# Nanobody design against a Bacillaceae DUF4258 protein

The target was a DUF4258 domain-containing protein from Bacillaceae, possibly a single domain of it.

Target sequence: MKGKKKEIIKQIQKVLLNKDGIIRVGKHTKDHFIDRGYVRGDIVRCILSGQLNEVQIGWNFRLEKYTPKFVIEGKDLDDNPMVVVLSQDMENIYSVVTIMPPHDRSRFKNCI

Starting nanobody, numbered sequentially rather than by an antibody scheme: EVQLVESGGGLVQAGGSLRLSCVASGIIFSEALLAWYRQPPGNERDWVATIFIDITKYADSVKGRFTVSRDNAKNTLYLQMNSLEPEDTATYYCWDKFNDIWGQGTLVTVSS

Here is the predicted structure of the unmutated complex.
Amino acid sequence: MKGKKKEIIKQIQKVLLNKDGIIRVGKHTKDHFIDRGYVRGDIVRCILSGQLNEVQIGWNFRLEKYTPKFVIEGKDLDDNPMVVVLSQDMENIYSVVTIMPPHDRSRFKNCI
Amino acid sequence: EVQLVESGGGLVQAGGSLRLSCVASGIIFSEALLAWYRQPPGNERDWVATIFIDITKYADSVKGRFTVSRDNAKNTLYLQMNSLEPEDTATYYCWDKFNDIWGQGTLVTVSS
């Protein structure tokens, strides 16, 4: 439960910082970043400062199967609240599924 | 276009020092998630160090001997290597972890 979530976020942070970890951002997700004024550093800061709110199960289009989605609440580079949703494509590869604006309690962007 | 160019490699005696440089273009350097890797002859790439803003992490094998740093004004990542040992012989690469872009590498040879 809480101990598992804390271990999961630590592992994600370790992959990001200490290993050959990769965070992918697709063109669709990148375009959405620009519309909301986010840069890639905001995503990294959110993951490093954040906590895992929940694990969802969702379709992974790259792997063509259902995989866990990690909902991380943290802060952007300006210390504003931010949510990043990651999927794990491989042991050392995560993809940004979506980001959410400050104070948004949605788990992923269903609308603009 | 993101581009990384390493330099500063060469032949050095054991116990010596070298400073590697990685000049980046096409990224917002001050917020980039950057790493140094090395590939010993005939082996796989090994993680050396990571830097994000003021956060640095090092592999156990190089702690206390290597220092990663950056100069945002020059878009340049550095690796200061001290107390070099023959097992440090490798091609050293810089890596933009977020964009998954590698440089061409620079060869370091440490003679006994």

All structures were computed, and every effect on binding was a call based on how a prediction model rated the interface, with nothing measured.

## The CDR2 and CDR3 loops

Design 1 changed the binder's Ile55 to Pro, Lys57 to Arg and Phe98 to Gly. Ile55 had grazed target Leu48, Lys57 had rested on Leu17, and Phe98 had lain against Arg40 and Val44. The mutations were expected to weaken the complex greatly. No reliable pose emerged, and the starting nanobody remained the parent, the best design so far. Glycine removes a side chain and proline constrains the backbone, but no single mutation could be blamed.

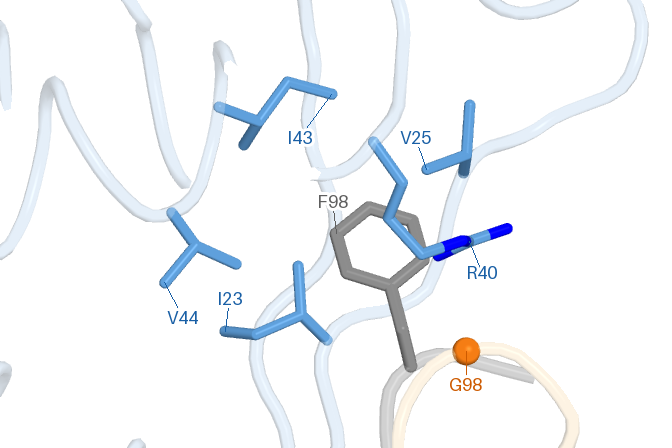
Phe98 to Gly near target Arg40 and Val44, with the old side chain in gray, the new residue in orange and the target's residues in blue. These views use one predicted model apiece and draw its polar contacts as dashes; the text goes by what most predictions agree on, which may be fewer bonds.

Design 2 changed only Phe98 to Leu, replacing the ring that met target Arg40 and Val44. The variant was predicted to bind about as well as the parent, which was retained. Leucine kept both contacts, and its backbone formed a hydrogen bond with Arg40. This patch apparently did not require an aromatic ring.

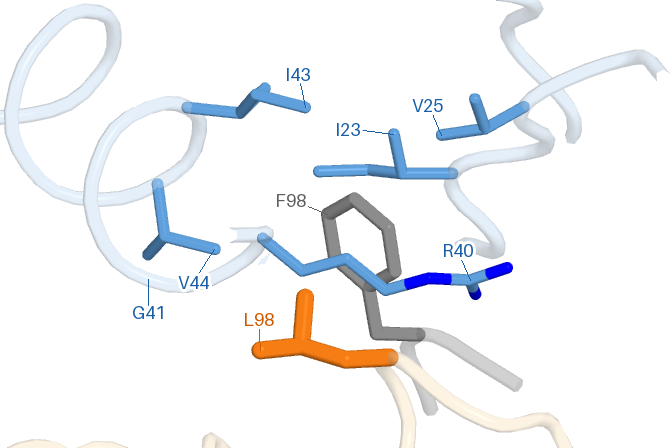
Phe98 to Leu beside target Arg40, Gly41 and Val44.

Design 3 changed Lys97 to Ser in CDR3, where the lysine had hydrogen-bonded to the backbone of target Leu16. Predicted affinity declined sharply, and the binder could not be placed with confidence. Leu16 lies near the end of a helix, where exposed carbonyl oxygens commonly welcome a positively charged donor. Serine was probably too short to reach there, and it carries no charge.

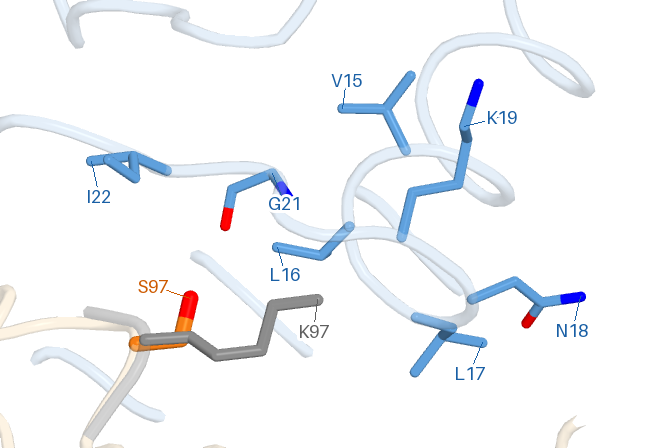
Lys97 to Ser, laid onto the parent's pose near target Leu16 and Gly21.

Design 4 changed Lys97 to Tyr, again replacing the partner of the target's Leu16 backbone. This mutation was expected to leave the complex much weaker, and it yielded no dependable pose. Tyrosine has length and a hydroxyl donor, so reach alone seemed insufficient without lysine's flexibility or charge.

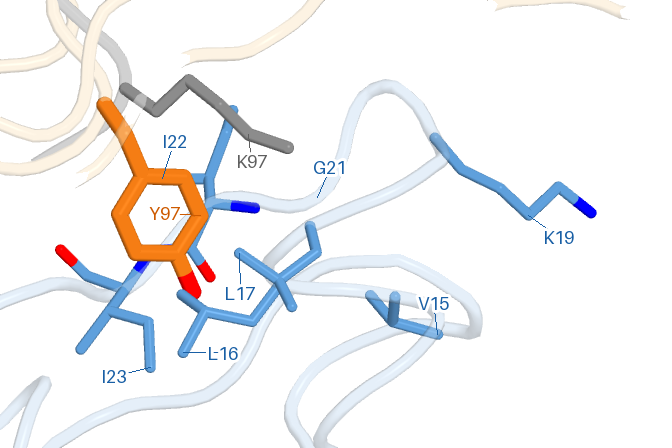
Lys97 to Tyr, superimposed on the parent's pose near target Leu16 and Ile22.

Design 5 changed Lys97 to Asp, reversing the charge beside target Leu16. The variant was a far worse predicted binder than the parent, with no credible placement on the target. A carboxylate cannot ordinarily donate a hydrogen bond and would likely repel backbone carbonyls. None of the substitutions at position 97 had displaced the starting design.

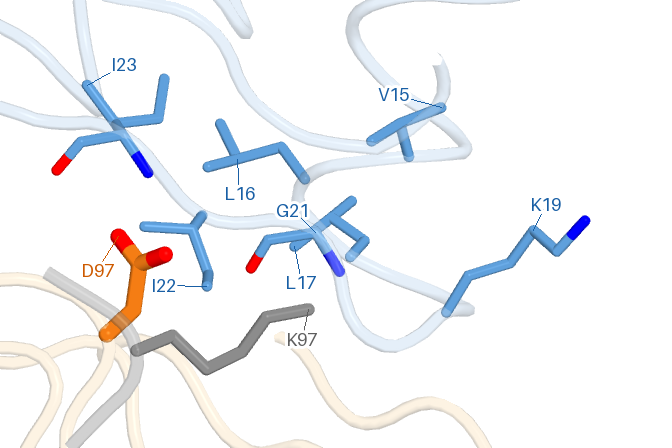
Lys97 to Asp, shown in the parent's pose near target Leu16 and Lys19.

## Around the target's Arg45 and Leu16

Design 6 changed Ile53 to Thr in CDR2, where isoleucine had only brushed target Leu77. Predicted affinity improved, and this design became the parent. Thr53 hydrogen-bonded to target Arg45, while the binder's framework Trp47 gained contact with target Leu17. Threonine retains isoleucine's branched shape but adds a hydroxyl, which probably turned an underused hydrophobic position into a polar partner for the arginine.

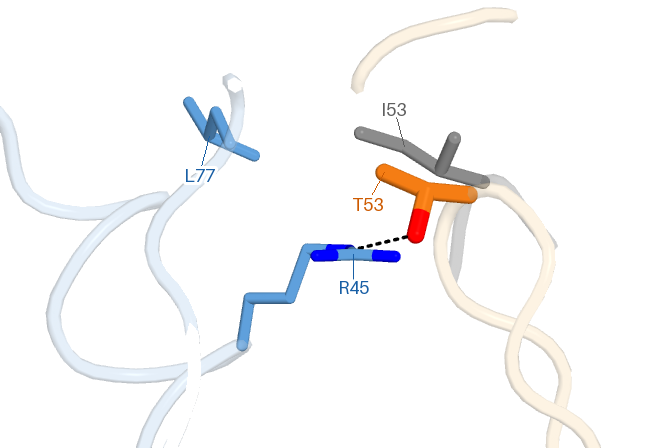
Ile53 to Thr near target Arg45 and Leu77, with the old binder laid onto the new pose.

Design 7 changed Thr53 to Gln, replacing that partner of target Arg45. The mutation was expected to leave the strength of the complex essentially unchanged, so threonine stayed. Glutamine preserved the hydrogen bond and also reached target Leu77. The bond to Arg45 seemed to matter more than the additional contact.

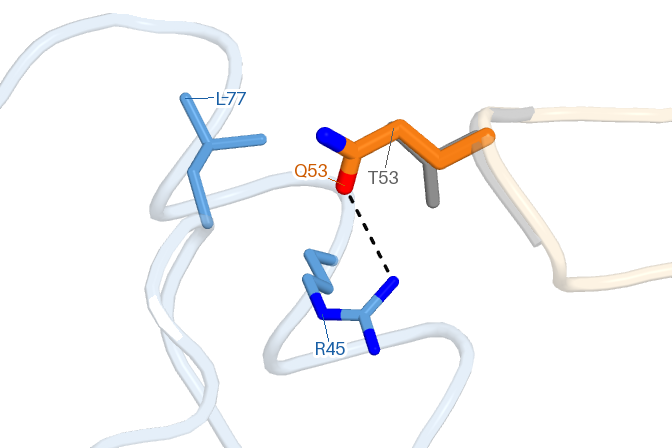
Thr53 to Gln with target Arg45 and Leu77.

Design 8 changed Leu33 to Phe, Ile55 to Leu and Lys97 to Arg. In the parent, Leu33 of CDR1 had made only slight contact with target Val44, and Ile55 had rested against Arg45, Leu48 and Ser49. Lys97 had touched target Leu16 and hydrogen-bonded to the backbones of Leu16, Asn18 and Gly21.

The variant was a better predicted binder and became the parent, carrying all three mutations forward. Phe33 spanned target Leu16, Leu17, Val44 and Leu48. Leu55 kept its predecessor's contacts, and Arg97 kept the backbone bonds while giving up the close packing against Leu16. Fuller coverage of the hydrophobic patch was a plausible explanation, although no mutation was tested alone.

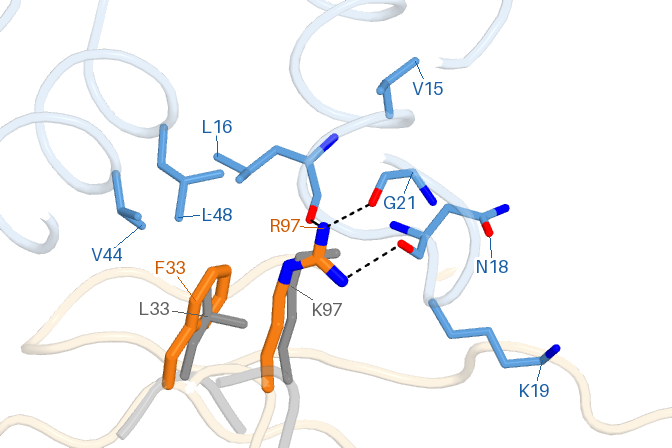
Lys97 to Arg and Leu33 to Phe among target Leu16, Asn18, Gly21, Val44 and Leu48.

Design 9 changed Arg97 to Asp, replacing the residue bonded to the target backbone at Leu16, Asn18 and Gly21. Computed affinity fell steeply, no trustworthy pose remained, and arginine was kept. Even with Phe33 and Thr53 present, this site appeared to need a long, positively charged donor.

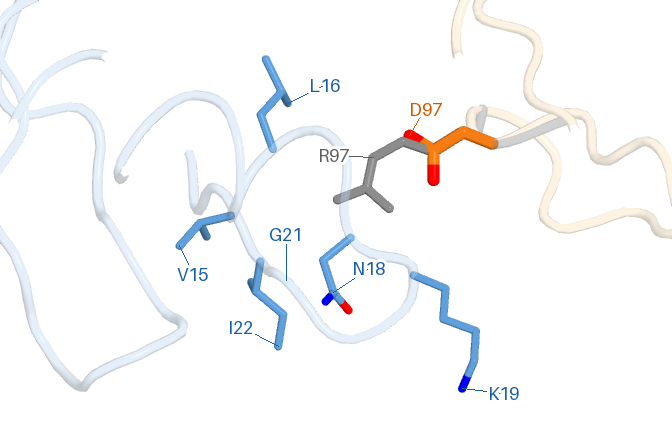
Arg97 to Asp, laid onto the parent's pose near target Leu16, Asn18 and Gly21.

## The hydrophobic face and its margins

Design 10 changed Phe33 to Tyr, adding a hydroxyl to the ring that contacted target Leu16, Leu17, Val44 and Leu48. The mutation was expected to weaken the complex and was not adopted. Tyr33 hydrogen-bonded to the Leu16 backbone but packed only against Val44, while the binder's Arg97 regained packing with Leu16. Accommodating the hydroxyl probably drew the ring away from the leucines, at a cost the new bond did not repay.

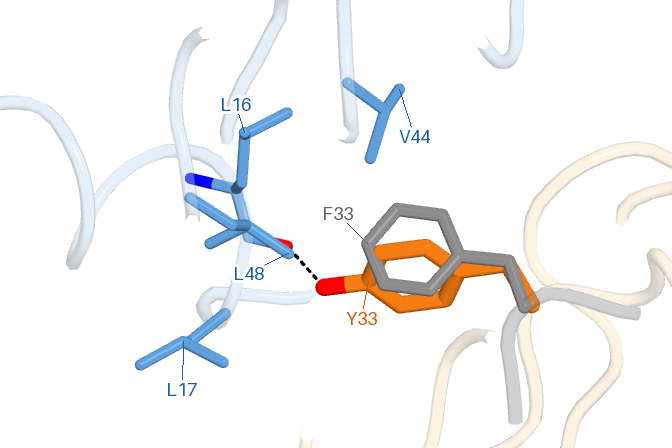
Phe33 to Tyr facing target Leu16, Leu17, Val44 and Leu48.

Design 11 changed Phe33 to Trp, Asp54 to Glu and Leu55 to Met. Phe33 had covered the same hydrophobic patch, Asp54 had formed a salt bridge with target Arg45, and Leu55 had touched Arg45, Leu48 and Ser49. The variant was predicted to bind far worse than the parent and was discarded.

Trp33 retained target Val44 and Leu48 but lost Leu16 and Leu17. Glu54 kept the salt bridge but approached the like charge of target Asp79, and the binder's Thr53 lost its bond to Arg45. Met55 preserved leucine's contacts. An oversized ring and charge repulsion could each have contributed.

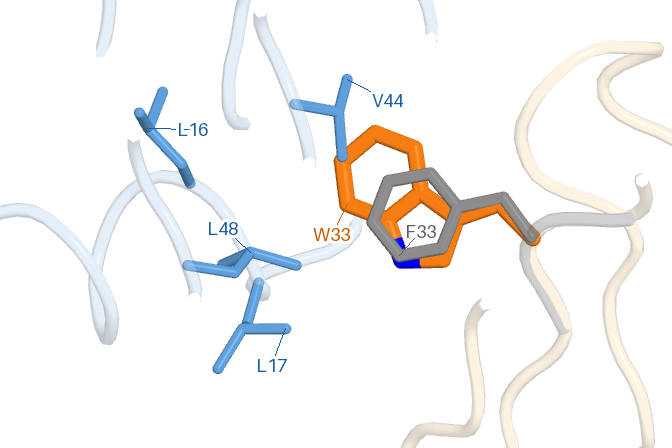
Phe33 to Trp near target Leu16, Leu17, Val44 and Leu48.

Design 12 changed Asp54 to Glu, Leu55 to Val and Phe98 to Tyr. Asp54 had paired with target Arg45, Leu55 had met Arg45, Leu48 and Ser49, and Phe98 had met Arg40 and Val44. Predicted affinity declined, and the parent stood.

Glu54 found no stable partner, and Val55 contacted target Leu17 instead. Tyr98 kept the ring's contacts and added a hydrogen bond from its own backbone to Arg40. Elsewhere, the binder's Glu31 gained target Val39 and Gly41, but its Phe33 lost Leu48 and its Tyr37 lost Lys19. The missing salt bridge was one possible cause among these rearrangements.

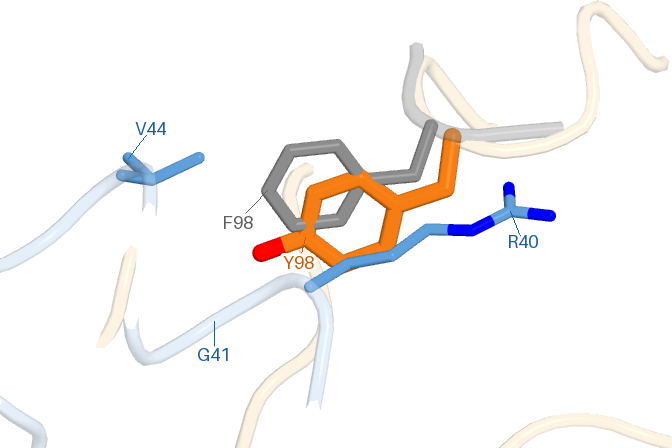
Phe98 to Tyr beside target Arg40, Gly41 and Val44, with the old binder laid onto the new pose.

Design 13 changed Leu55 to Val alone, shortening the side chain that touched target Arg45, Leu48 and Ser49. The complex was expected to be about as strong as before, and leucine was retained. Val55 contacted only Leu48, which apparently sufficed. Valine by itself was therefore unlikely to explain the decline in design 12.

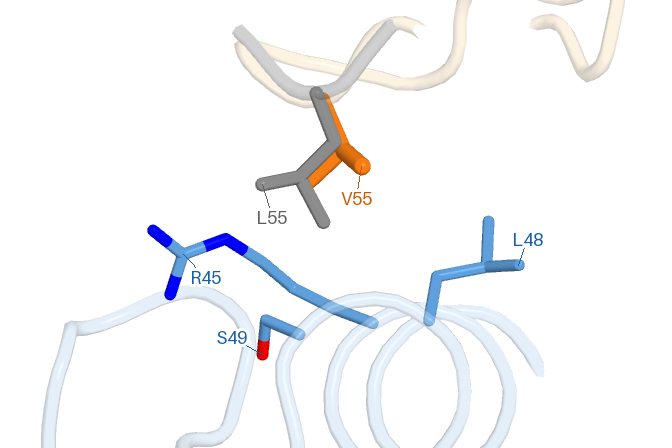
Leu55 to Val near target Arg45, Leu48 and Ser49.

Design 14 changed Thr50 to Leu, Phe52 to Met and Lys57 to Tyr, all in CDR2. Thr50 and Lys57 had rested on target Leu17, while Phe52 had contacted Gly41, Val44, Arg45 and Leu77. The variant was a worse predicted binder than the parent and was set aside.

Leu50 still touched Leu17, and Tyr57 reached both Leu17 and Leu48, hydrogen-bonding to the latter's backbone. Met52 kept Gly41 and Val44 and gained Leu48, but lost Arg45 and Leu77. The binder's Thr53 and Phe98 also gained packing against target Arg45 and Gly41, respectively. Losing the broad ring at position 52 may have outweighed these gains, but the contacts did not clearly explain the result.

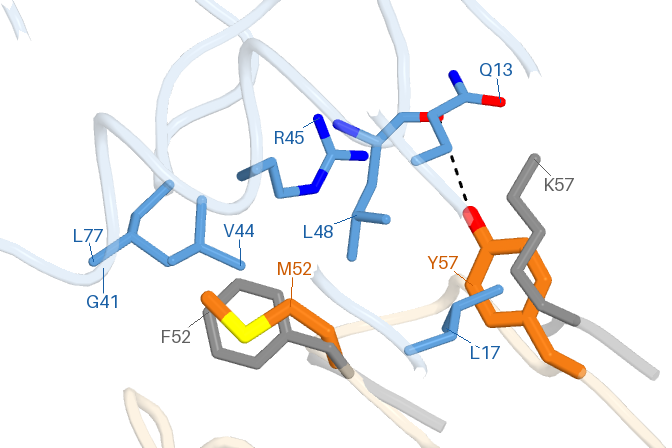
Phe52 to Met and Lys57 to Tyr with target Leu17, Val44, Arg45, Leu48 and Leu77.

Design 15 changed Phe52 to Ser, Trp95 to Tyr and Phe98 to Tyr. Phe52 had covered target Gly41, Val44, Arg45 and Leu77, Trp95 had leaned on Lys19, and Phe98 had touched Arg40 and Val44. Predicted affinity dropped severely, the pose became uncertain, and the parent was kept. Serine could replace little of the Phe52 surface, making it a reasonable suspect, though the tyrosines could not be cleared.

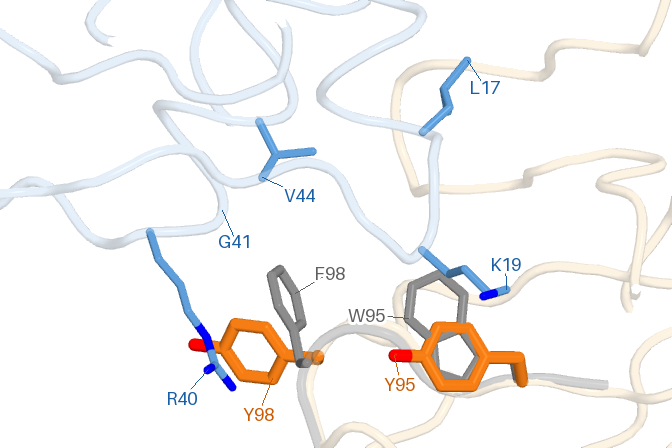
Phe98 to Tyr and Trp95 to Tyr, laid onto the parent's pose near target Lys19, Arg40 and Val44.

## CDR2 along the target's Leu17, Arg45 and Leu48

Design 16 changed Lys57 to Phe, replacing a side chain that had contacted only target Leu17. The mutation was expected to strengthen the complex, and this design became the parent. Phe57 lay against both Leu17 and Leu48, and the binder's Thr53 added packing against target Arg45. A nonpolar ring probably suited these leucines better than a flexible, charged chain. The result also suggested that aromatic bulk at position 57 had not itself been the problem in design 14.

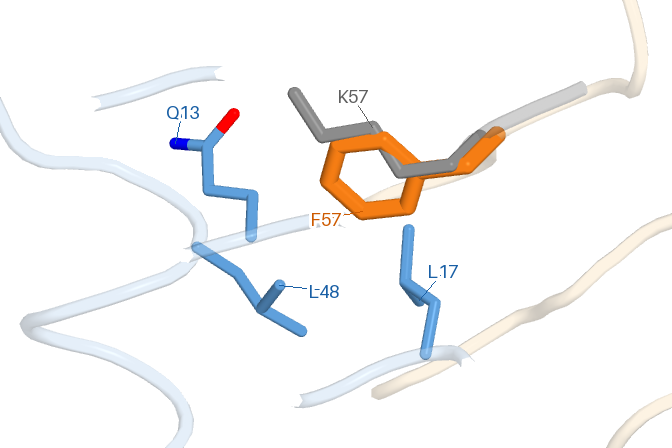
Lys57 to Phe beside target Gln13, Leu17 and Leu48.

Design 17 changed Phe57 to Asn, removing the ring that bridged target Leu17 and Leu48. The variant was predicted to be a much poorer binder, so phenylalanine stayed. Asn57 touched only Leu17, and the pose shifted. The binder's Phe33 lost both of those leucines, and its Tyr37 lost a bond to the Leu17 backbone. New contacts from its Glu31, Trp47 and Thr50 did not compensate. A short polar side chain seemed unable to hold this part of the interface in register.

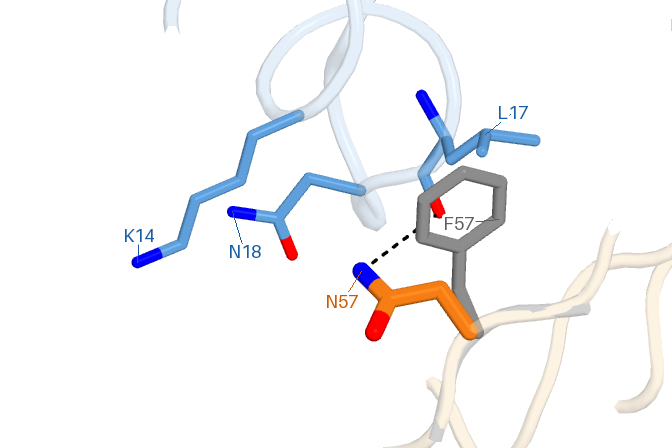
Phe57 to Asn near target Lys14, Leu17 and Asn18, with the old binder laid onto the new pose.

Design 18 changed Thr53 to Gln in the current parent, where threonine both touched and hydrogen-bonded to target Arg45. Predicted affinity held roughly steady, and threonine was kept. Gln53 maintained those interactions, contacted target Leu77 and bonded to its backbone. As in design 7, the extra contact brought no clear advantage, perhaps because ordering a longer side chain has an entropic cost.

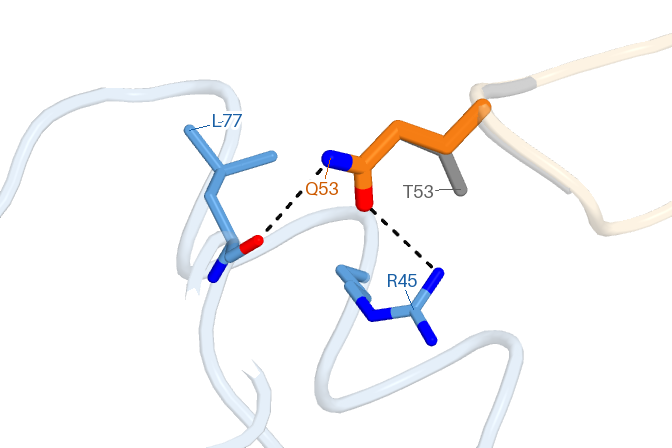
Thr53 to Gln in the Phe57 background, with target Arg45 and Leu77.

Design 19 changed Leu55 to Glu, where leucine had rested against target Leu48 and Ser49. The mutation was expected to weaken the complex and was not carried forward. Glu55 merely skimmed Ser49 and formed no salt bridge with nearby Arg45, and the binder's Thr53 lost its hydrogen bond to that arginine. Since valine had been tolerated, the likely difficulty was placing a charge beside the nonpolar Leu48.

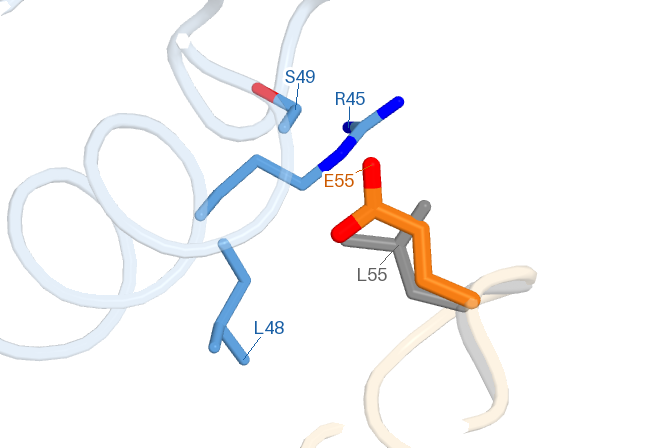
Leu55 to Glu near target Arg45, Leu48 and Ser49.

## What the target wanted from a binder

Design 16 was the best overall, with a confidently modelled interface and far better predicted binding than the starting nanobody. It carried Leu33 to Phe, Ile53 to Thr, Ile55 to Leu, Lys57 to Phe and Lys97 to Arg.

Final nanobody sequence: EVQLVESGGGLVQAGGSLRLSCVASGIIFSEAFLAWYRQPPGNERDWVATIFTDLTFYADSVKGRFTVSRDNAKNTLYLQMNSLEPEDTATYYCWDRFNDIWGQGTLVTVSS

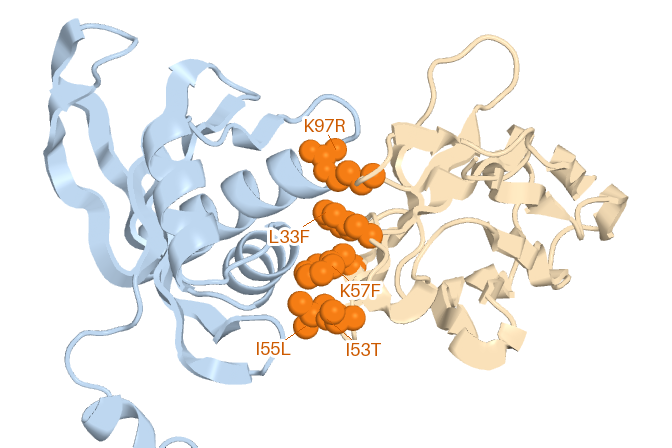
The whole final complex, with the target in pale blue, the binder in pale orange and the side chains that differ from the start as orange spheres.

The predictions favored nonpolar coverage of the target's helical Leu16, Leu17, Val44 and Leu48. Phenylalanine served best among the residues tried at binder positions 33 and 57. It also appeared valuable at 52, although replacements there, as at 50 and 95, came only in combinations. Position 55 accepted leucine or valine, and position 98 accepted phenylalanine or leucine. The binder's Trp47 and Thr50 added contact with target Leu17, while its Tyr37, Trp95 and Trp102 gathered around target Lys19.

The predictions also favored polar partners at two sites. The target backbone at Leu16, Asn18 and Gly21 called for lysine or arginine at binder position 97. Target Arg45 was well served by threonine or glutamine at 53, alongside the salt bridge from the binder's Asp54.

The substitutions to avoid, by these predictions, were short, acidic or aromatic residues at 97, tyrosine at 33, glutamate at 55 and asparagine at 57. Tryptophan at 33 and glutamate at 54 were suspect but never isolated. Added hydrogen bonds did not reliably help, and the favored designs supplied them while keeping the target's hydrophobic patch covered.